The target is a bacterial plasmid stabilization protein.

Target sequence: MNYAFHPEALQEYLDGVSWYAHISPRVAEAFILDAEGAIERILTHPRAWPVLEDDVRRCLLKRFPFAIYYCIEDAAITLYAVMHTSRRPGYWRSRTE

Starting nanobody, numbered sequentially along the chain: EVQLVESGGGLVQAGESLRLSCAASGSSIRILMMGWYRQPPGKQREGVAAITSGGSKAYAESVKGRFAISKANAKNTVYLQMNSLRPEDTAVYYCKVITSRGDYWGQGTQVTVSS

Modelled complex:
Amino acid sequence: MNYAFHPEALQEYLDGVSWYAHISPRVAEAFILDAEGAIERILTHPRAWPVLEDDVRRCLLKRFPFAIYYCIEDAAITLYAVMHTSRRPGYWRSRTE
Amino acid sequence: EVQLVESGGGLVQAGESLRLSCAASGSSIRILMMGWYRQPPGKQREGVAAITSGGSKAYAESVKGRFAISKANAKNTVYLQMNSLRPEDTAVYYCKVITSRGDYWGQGTQVTVSS
């Protein structure tokens, strides 16, 4: 199944990598692997997580306090946010427009 | 200190292609991720594409299928092949490199796509 990031979600992913790289390169590598694993789970089982609103679904990372918000459109998946779980949900709603 | 130099920008017509390159020079530093951002006129900078040290690639939806990111590890260089260019792709393109010591940005290269 094909996928892409909303541009702001890609920026959030890169910002997360940068933040953990400042702590240590090993932590940043673990974050990258955790995010890649979450994306793989989404691509493999895109309907495994319930719809939250407006066809948006959420997959939590396993080791890091982040969630990936996504939609399924036809045969493609768009990742709308790579969000730290302490943030208020819903800030990404305009991205689905 | 790491220095980034972008090249390959310019003025092209819609439907044409460009290849951007970004060469990182400086002391031996662990590079975790390399990528491209762009800033369209009057808009905020946005992510375009990224490639991890392990070779995994990420793309913004607006460029997926048209742009291809790649890297040459021996040269610490990342490339962005931009095909089927549109006027909406007009922007200053910035290379970014995420390292264990911080983030580094290139100077930016102008890409202008005329209709």

All structures here were predicted, and every statement about binding rests on computed scores of their interfaces rather than on measurement.

## Design 1: Ala58Val

Ala58Val, in the binder's CDR2, improved predicted binding. Alanine had touched only Phe5, on a strand of the target. Valine kept that contact and also reached Leu10 on the adjoining helix, so its extra methyl groups probably filled space between these hydrophobic side chains. This design became the parent.

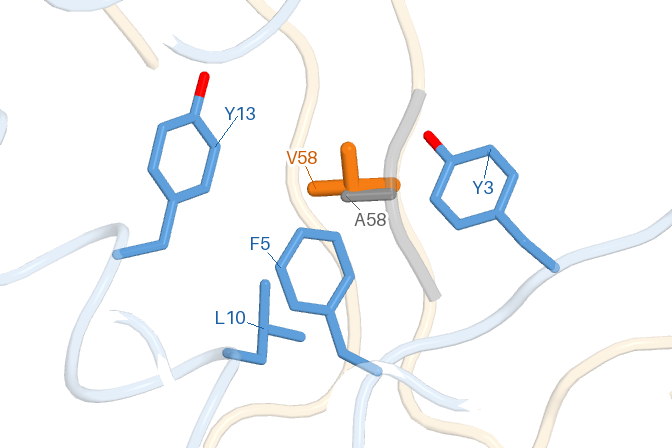
Ala58Val near target Tyr3, Phe5, Leu10 and Tyr13, with the old side chain in gray, the new one in orange and target residues in blue. Each close-up shows one of several predicted models, with close polar atoms joined by dashes; some don't hold up in repeat predictions, and the text doesn't count them.

## Design 2: Tyr59Trp

Predicted affinity decreased with Tyr59Trp, at the next CDR2 position. Both residues made a backbone-to-backbone hydrogen bond with target Phe5, an interaction that needs no particular side chain. The larger ring added no contact, and binder Met33 lost touch with target Ile32, perhaps because the bulk shifted the fit. The parent was kept.

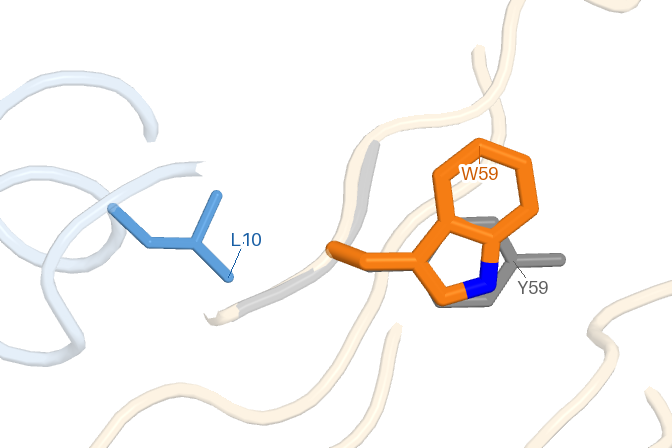
Tyr59Trp, shown with target Leu10.

## Design 3: Leu32Ile

Leu32Ile, in the binder's CDR1, gave a better predicted binder. Leucine had lain against target Ala21, Pro25 and Glu29, whereas isoleucine touched only Pro25, so the contacts did not explain the gain. Isoleucine branches closer to the backbone and may have suited the shape of the loop. It was carried forward alongside Val58.

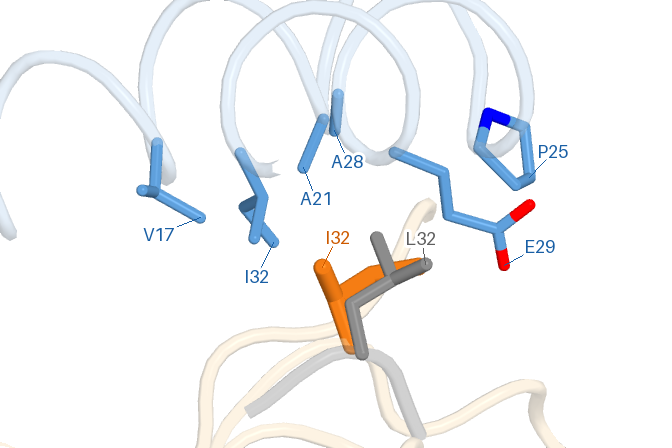
Leu32Ile in the binder, facing target Val17, Ala21, Pro25, Ala28, Glu29 and Ile32.

## Design 4: Ala50Pro

Ala50Pro, in CDR2, was predicted to be severely damaging. Alanine had rested against target Leu14, and proline touched both Leu14 and Leu10. However, binder Val58 lost its contacts with target Leu10 and Tyr13. Proline restricts the backbone and lacks an amide hydrogen, so it may have distorted the strand that supports this part of the binding surface. Ala50 stayed.

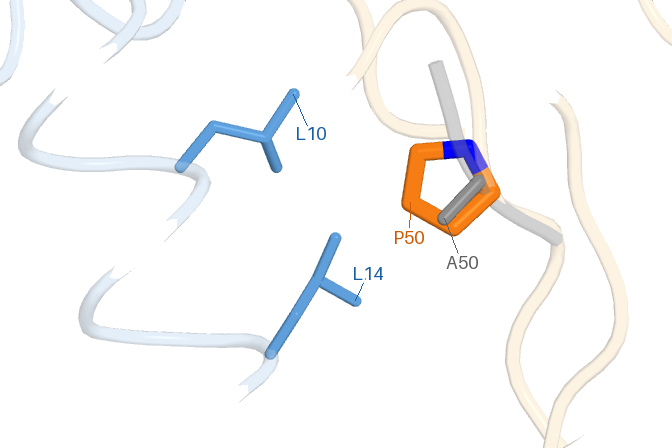
Ala50Pro beside target Leu10 and Leu14.

## Design 5: Ile32Ser

The binder mutation Ile32Ser greatly reduced predicted binding. Isoleucine had made a nonpolar contact with target Pro25, but the serine variant could not be placed reliably on the target, so its contacts could not be interpreted. A small polar side chain probably left too little hydrophobic surface here. The parent was unchanged.

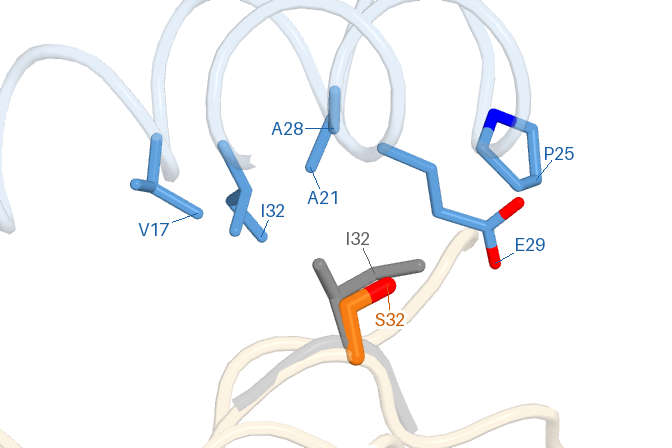
Ile32Ser in the binder, laid onto the parent's pose near target Val17, Ala21, Pro25, Ala28, Glu29 and Ile32.

## Design 6: Ser56Thr

Ser56Thr, in CDR2, left predicted binding essentially unchanged. Threonine preserved serine's hydrogen bond to target Glu36 and made additional close contact with that residue, while binder Val58 lost contact with target Tyr13. Either hydroxyl seemed able to serve the carboxylate, and the extra methyl group brought no net benefit. Ser56 was retained.

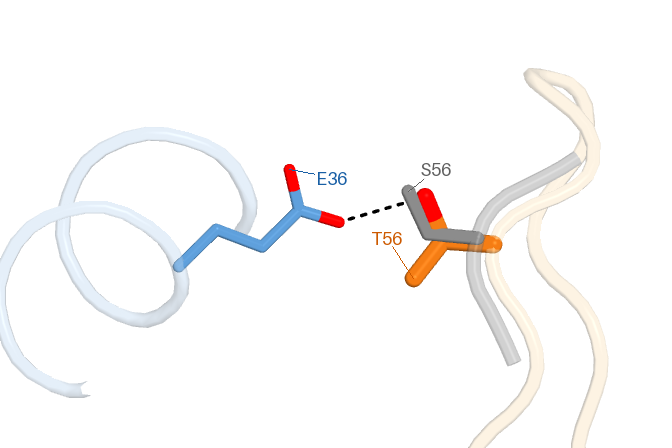
Ser56Thr next to target Glu36.

## Design 7: Ile98Tyr

Ile98Tyr, in CDR3, was inferior to the parent by the score. Isoleucine had sat against Val17 and Ser18 on the target helix. Tyrosine kept Ser18 but exchanged Val17 for Leu14, suggesting that a flat, bulky ring fitted this surface less well than the compact aliphatic side chain. It was not adopted.

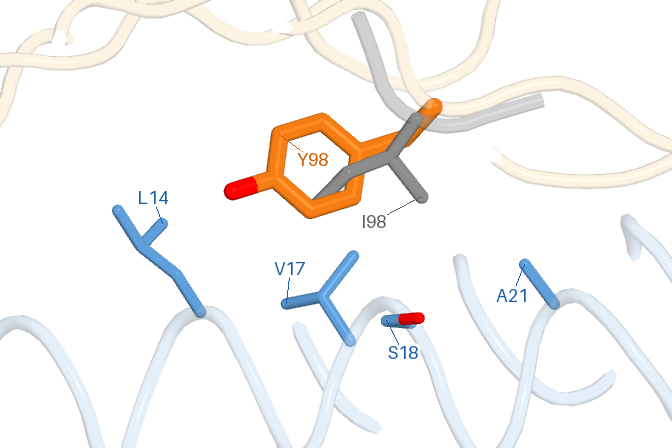
Ile98Tyr against target Leu14, Val17, Ser18 and Ala21.

## Design 8: Ile98Leu

Ile98Leu also produced a poorer predicted binder. Leucine touched the same target residues as isoleucine, Val17 and Ser18, and the backbone of binder Gly47 even gained a hydrogen bond to target Gln11. These contacts did not account for the loss. Since the two side chains are isomers, the position of the branch may have mattered. Ile98 remained.

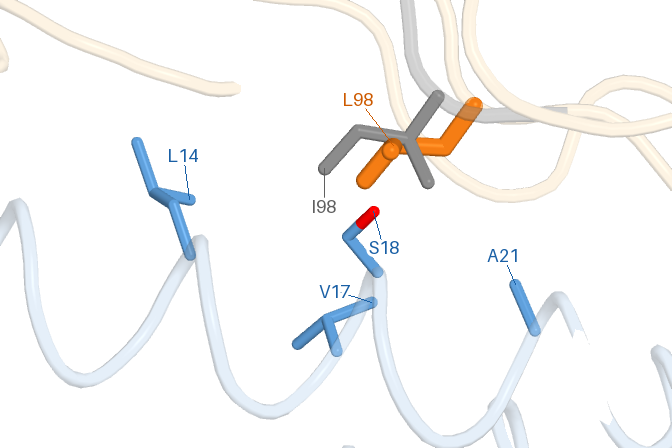
Ile98Leu with target Leu14, Val17, Ser18 and Ala21.

## Design 9: Ile32Val

Ile32Val, back in the binder's CDR1, was predicted to be tolerated. Valine maintained the contact with target Pro25 and added one with Ala21. It shares isoleucine's nonpolar character and its branch at the beta carbon, which apparently sufficed in this parent. With no clear gain, isoleucine was kept.

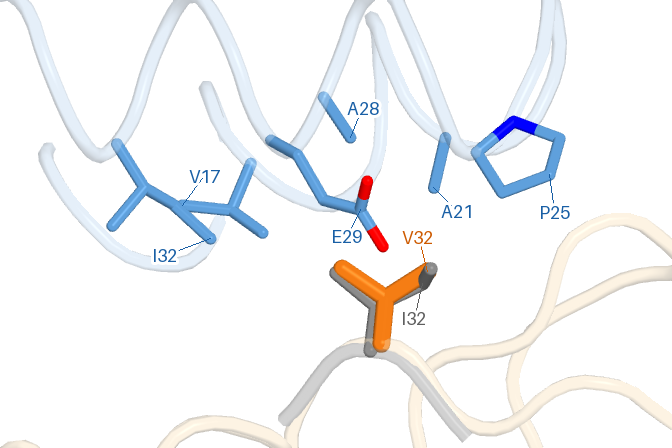
Ile32Val in the binder, near target Val17, Ala21, Pro25, Ala28, Glu29 and Ile32.

## Design 10: Met33Val

Predicted affinity increased with Met33Val, in CDR1. Methionine had stretched across target Tyr13, Leu14, Val17 and Ile32, while valine only grazed the last three. Elsewhere, binder Ile98 gained contact with target Leu14, and binder Val58 lost target Tyr13. Removing a long, flexible side chain may have let CDR3 settle more closely against the helix, although the contacts alone did not establish this. The new parent carried Leu32Ile + Met33Val + Ala58Val.

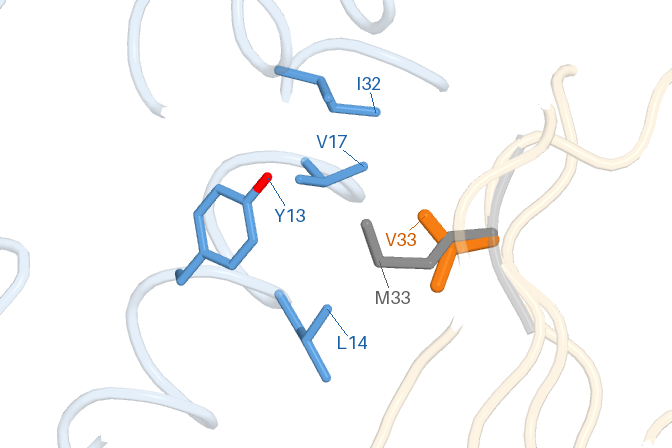
Met33Val facing target Tyr13, Leu14, Val17 and Ile32.

## Design 11: Asp103Asn

Asp103Asn, in CDR3, sharply reduced predicted binding. Aspartate had formed hydrogen bonds with target Ser18 and His22. Asparagine still touched Ser18 and bonded to its backbone, but no longer engaged His22. Binder Ile98 also lost target Leu14, while binder Gly47 gained a backbone-to-backbone hydrogen bond with target Pro7.

Both oxygens of a carboxylate can accept hydrogen bonds, whereas an amide replaces one with a donor and removes the charge. That difference probably made asparagine a poor partner for the serine and histidine together. Asp103 was retained.

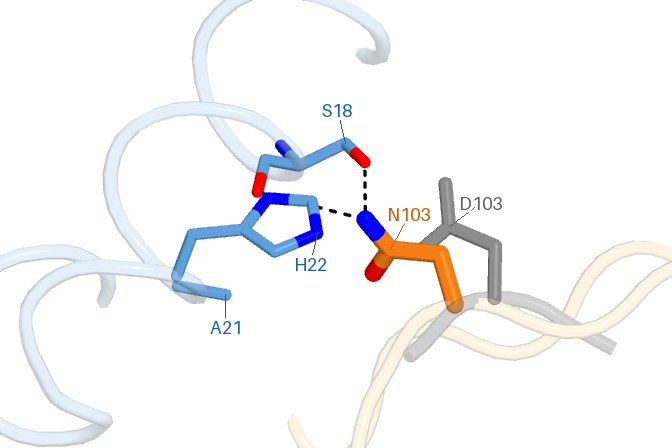
Asp103Asn beside target Ser18, Ala21 and His22.

## Design 12: Ile98Leu

Ile98Leu, now made in the Val33 parent, was far inferior by the score. Isoleucine in this parent spanned target Leu14, Val17 and Ser18, but leucine reached only Val17 and Ser18. The penalty was larger than in design 8, plausibly because there was now a Leu14 contact to lose. The mutation was again discarded.

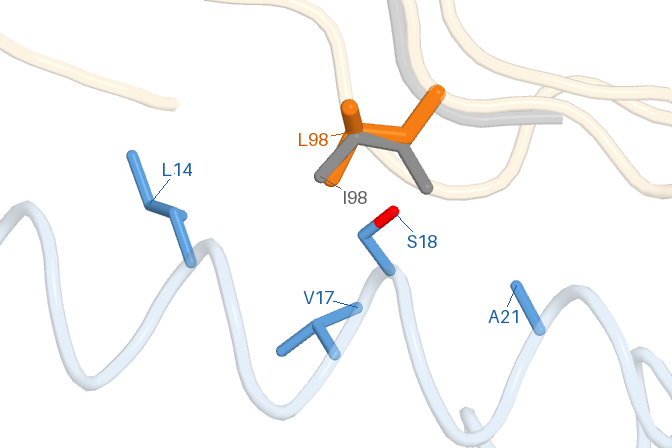
Ile98Leu in the Val33 parent, with target Leu14, Val17, Ser18 and Ala21.

## Design 13: Ile98Val

With Ile98Val, predicted affinity decreased. Valine kept the contact with target Ser18 but fell short of both Leu14 and Val17. Taken with the tyrosine and leucine variants, this suggested that the site needed isoleucine's length as well as its branching pattern. The parent stood.

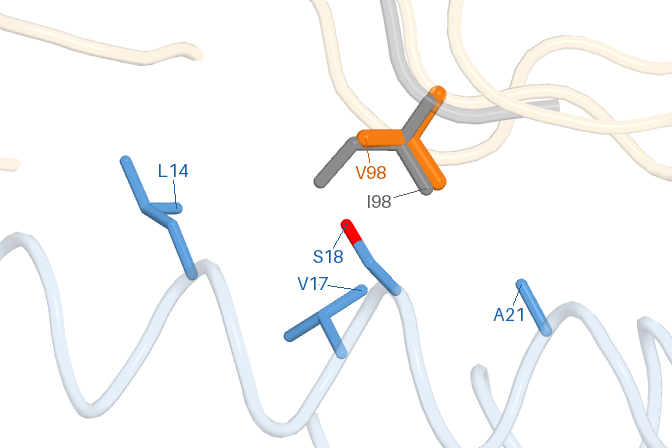
Ile98Val near target Leu14, Val17, Ser18 and Ala21.

## Design 14: Tyr59Phe

Tyr59Phe, in CDR2, made no appreciable difference to predicted binding. The backbone hydrogen bond with target Phe5 persisted without the tyrosine hydroxyl. That group therefore appeared dispensable, and the earlier loss with tryptophan more likely reflected ring size or shape. Tyr59 stayed in the parent.

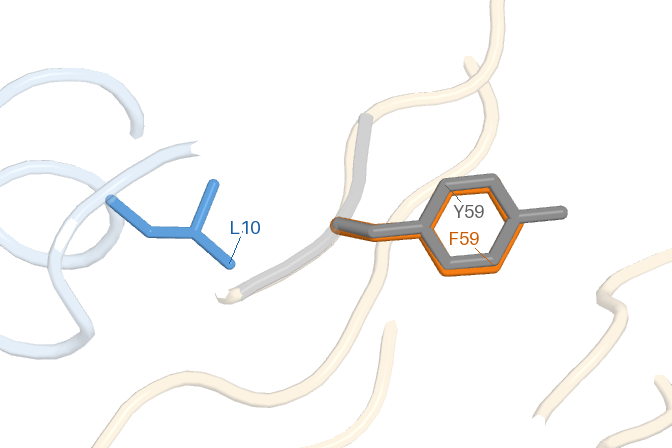
Tyr59Phe, shown with target Leu10.

## Design 15: Val58Met

Val58Met scored about level with the parent. Methionine preserved valine's contacts with target Phe5 and Leu10 and extended to Tyr13. Reaching Leu10 seemed to be the useful step beyond alanine, and any benefit from going further may have been offset by methionine's flexibility. Val58 was kept.

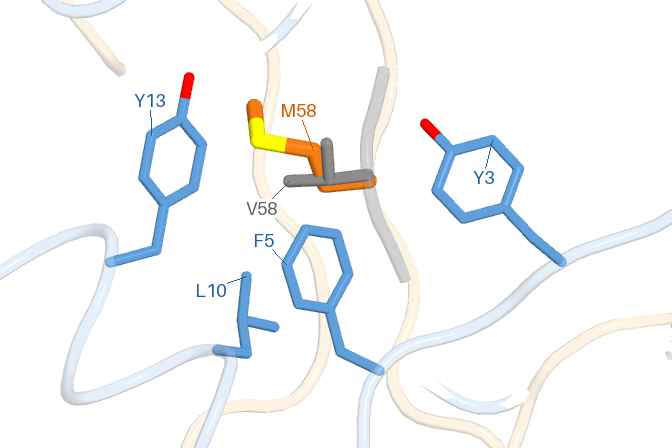
Val58Met among target Tyr3, Phe5, Leu10 and Tyr13.

## Design 16: Ile32Val

The binder mutation Ile32Val, repeated in the Val33 parent, was predicted to be highly damaging. Both isoleucine and valine touched target Pro25, so the contacts offered little explanation, though valine did not reach target Ala21 as it had in design 9. With the neighboring methionine already shortened, a second truncation may have left CDR1 with too little nonpolar bulk. A mutation tolerated in one parent had thus proved costly in another, and isoleucine was retained.

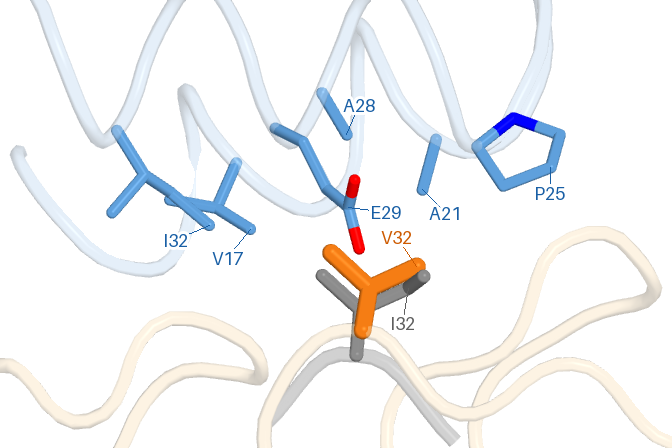
Ile32Val in the binder's Val33 background, facing target Val17, Ala21, Pro25, Ala28, Glu29 and Ile32.

## Design 17: Arg30Tyr

Predicted binding was about the same with Arg30Tyr, in CDR1. Arginine had touched target Pro25 and formed a salt bridge with Glu29. Tyrosine lay against both and replaced the salt bridge with a hydrogen bond to Glu29, while binder Ile32 gained contacts with target Ala21 and Ala28. These changes may have compensated for the lost charge. Arg30 remained.

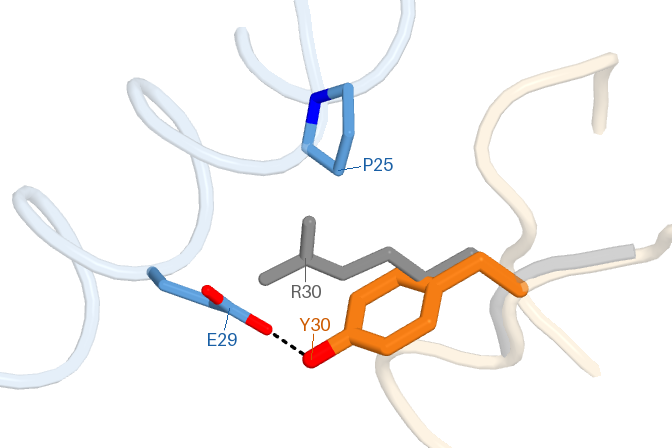
Arg30Tyr beside target Pro25 and Glu29.

## Design 18: Arg30His

Arg30His was likewise predicted to be tolerated. Histidine kept the contact with target Pro25 but made none with Glu29, and binder Ile32 again picked up target Ala21 and Ala28. The salt bridge thus appeared replaceable, perhaps because exposed charge pairs compete with water and contribute little overall. The parent was kept.

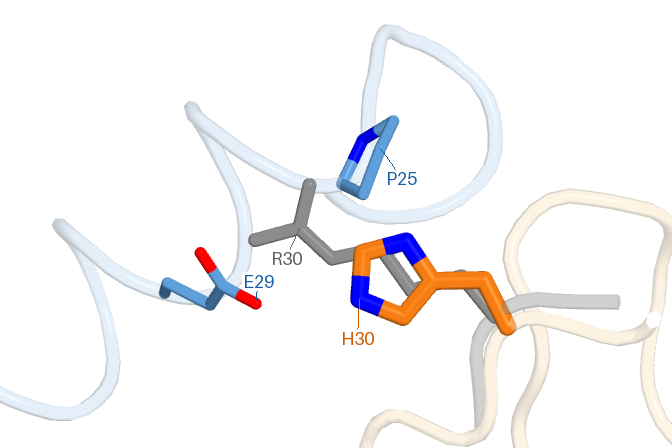
Arg30His near target Pro25 and Glu29.

## The resulting nanobody

The best design overall was design 10, carrying Leu32Ile + Met33Val + Ala58Val. It was a far better predicted binder than the starting nanobody, and its interface was modelled with confidence.

Final sequence: EVQLVESGGGLVQAGESLRLSCAASGSSIRIIVMGWYRQPPGKQREGVAAITSGGSKVYAESVKGRFAISKANAKNTVYLQMNSLRPEDTAVYYCKVITSRGDYWGQGTQVTVSS

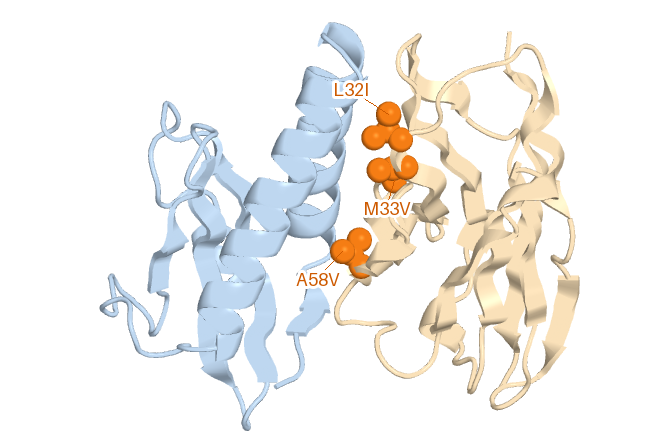
The whole final complex, with the target in pale blue, the binder in pale orange and the side chains that differ from the start as orange spheres.

## What the predictions favor for this target

The predictions favored close-fitting side chains along the target helix that carries Leu14, Val17, Ser18 and His22. Binder position 98 was best as isoleucine, spanning the first three, and position 103 as aspartate, hydrogen bonding to the last two. Alanine was preferred to proline at binder position 50, opposite target Leu14. In CDR1, the favored pair was isoleucine at 32, against target Pro25, and the short valine at 33.

At the target's strand, binder position 58 favored a hydrophobic side chain large enough to reach both Phe5 and Leu10, with valine and methionine serving about equally. Binder Tyr59, Glu61 and Lys64 hydrogen bonded to the backbone of that strand, and framework residues Tyr37, Glu46 and Ala60 added contacts with target Leu14 or Pro7. Of these, only Tyr59 was varied, and it accepted phenylalanine. Other permissive binder positions were 56, where serine or threonine bonded to target Glu36, and 30, where arginine, tyrosine or histidine lay against target Pro25.

The predictions argued against proline at binder position 50, tryptophan at 59, asparagine at 103, and tyrosine, leucine or valine at 98. They also disfavored serine at binder position 32, and valine there once position 33 was valine. Additional contacts did not reliably raise predicted affinity, and the favored side chain was often distinguished by its shape and by its neighbors in the binder.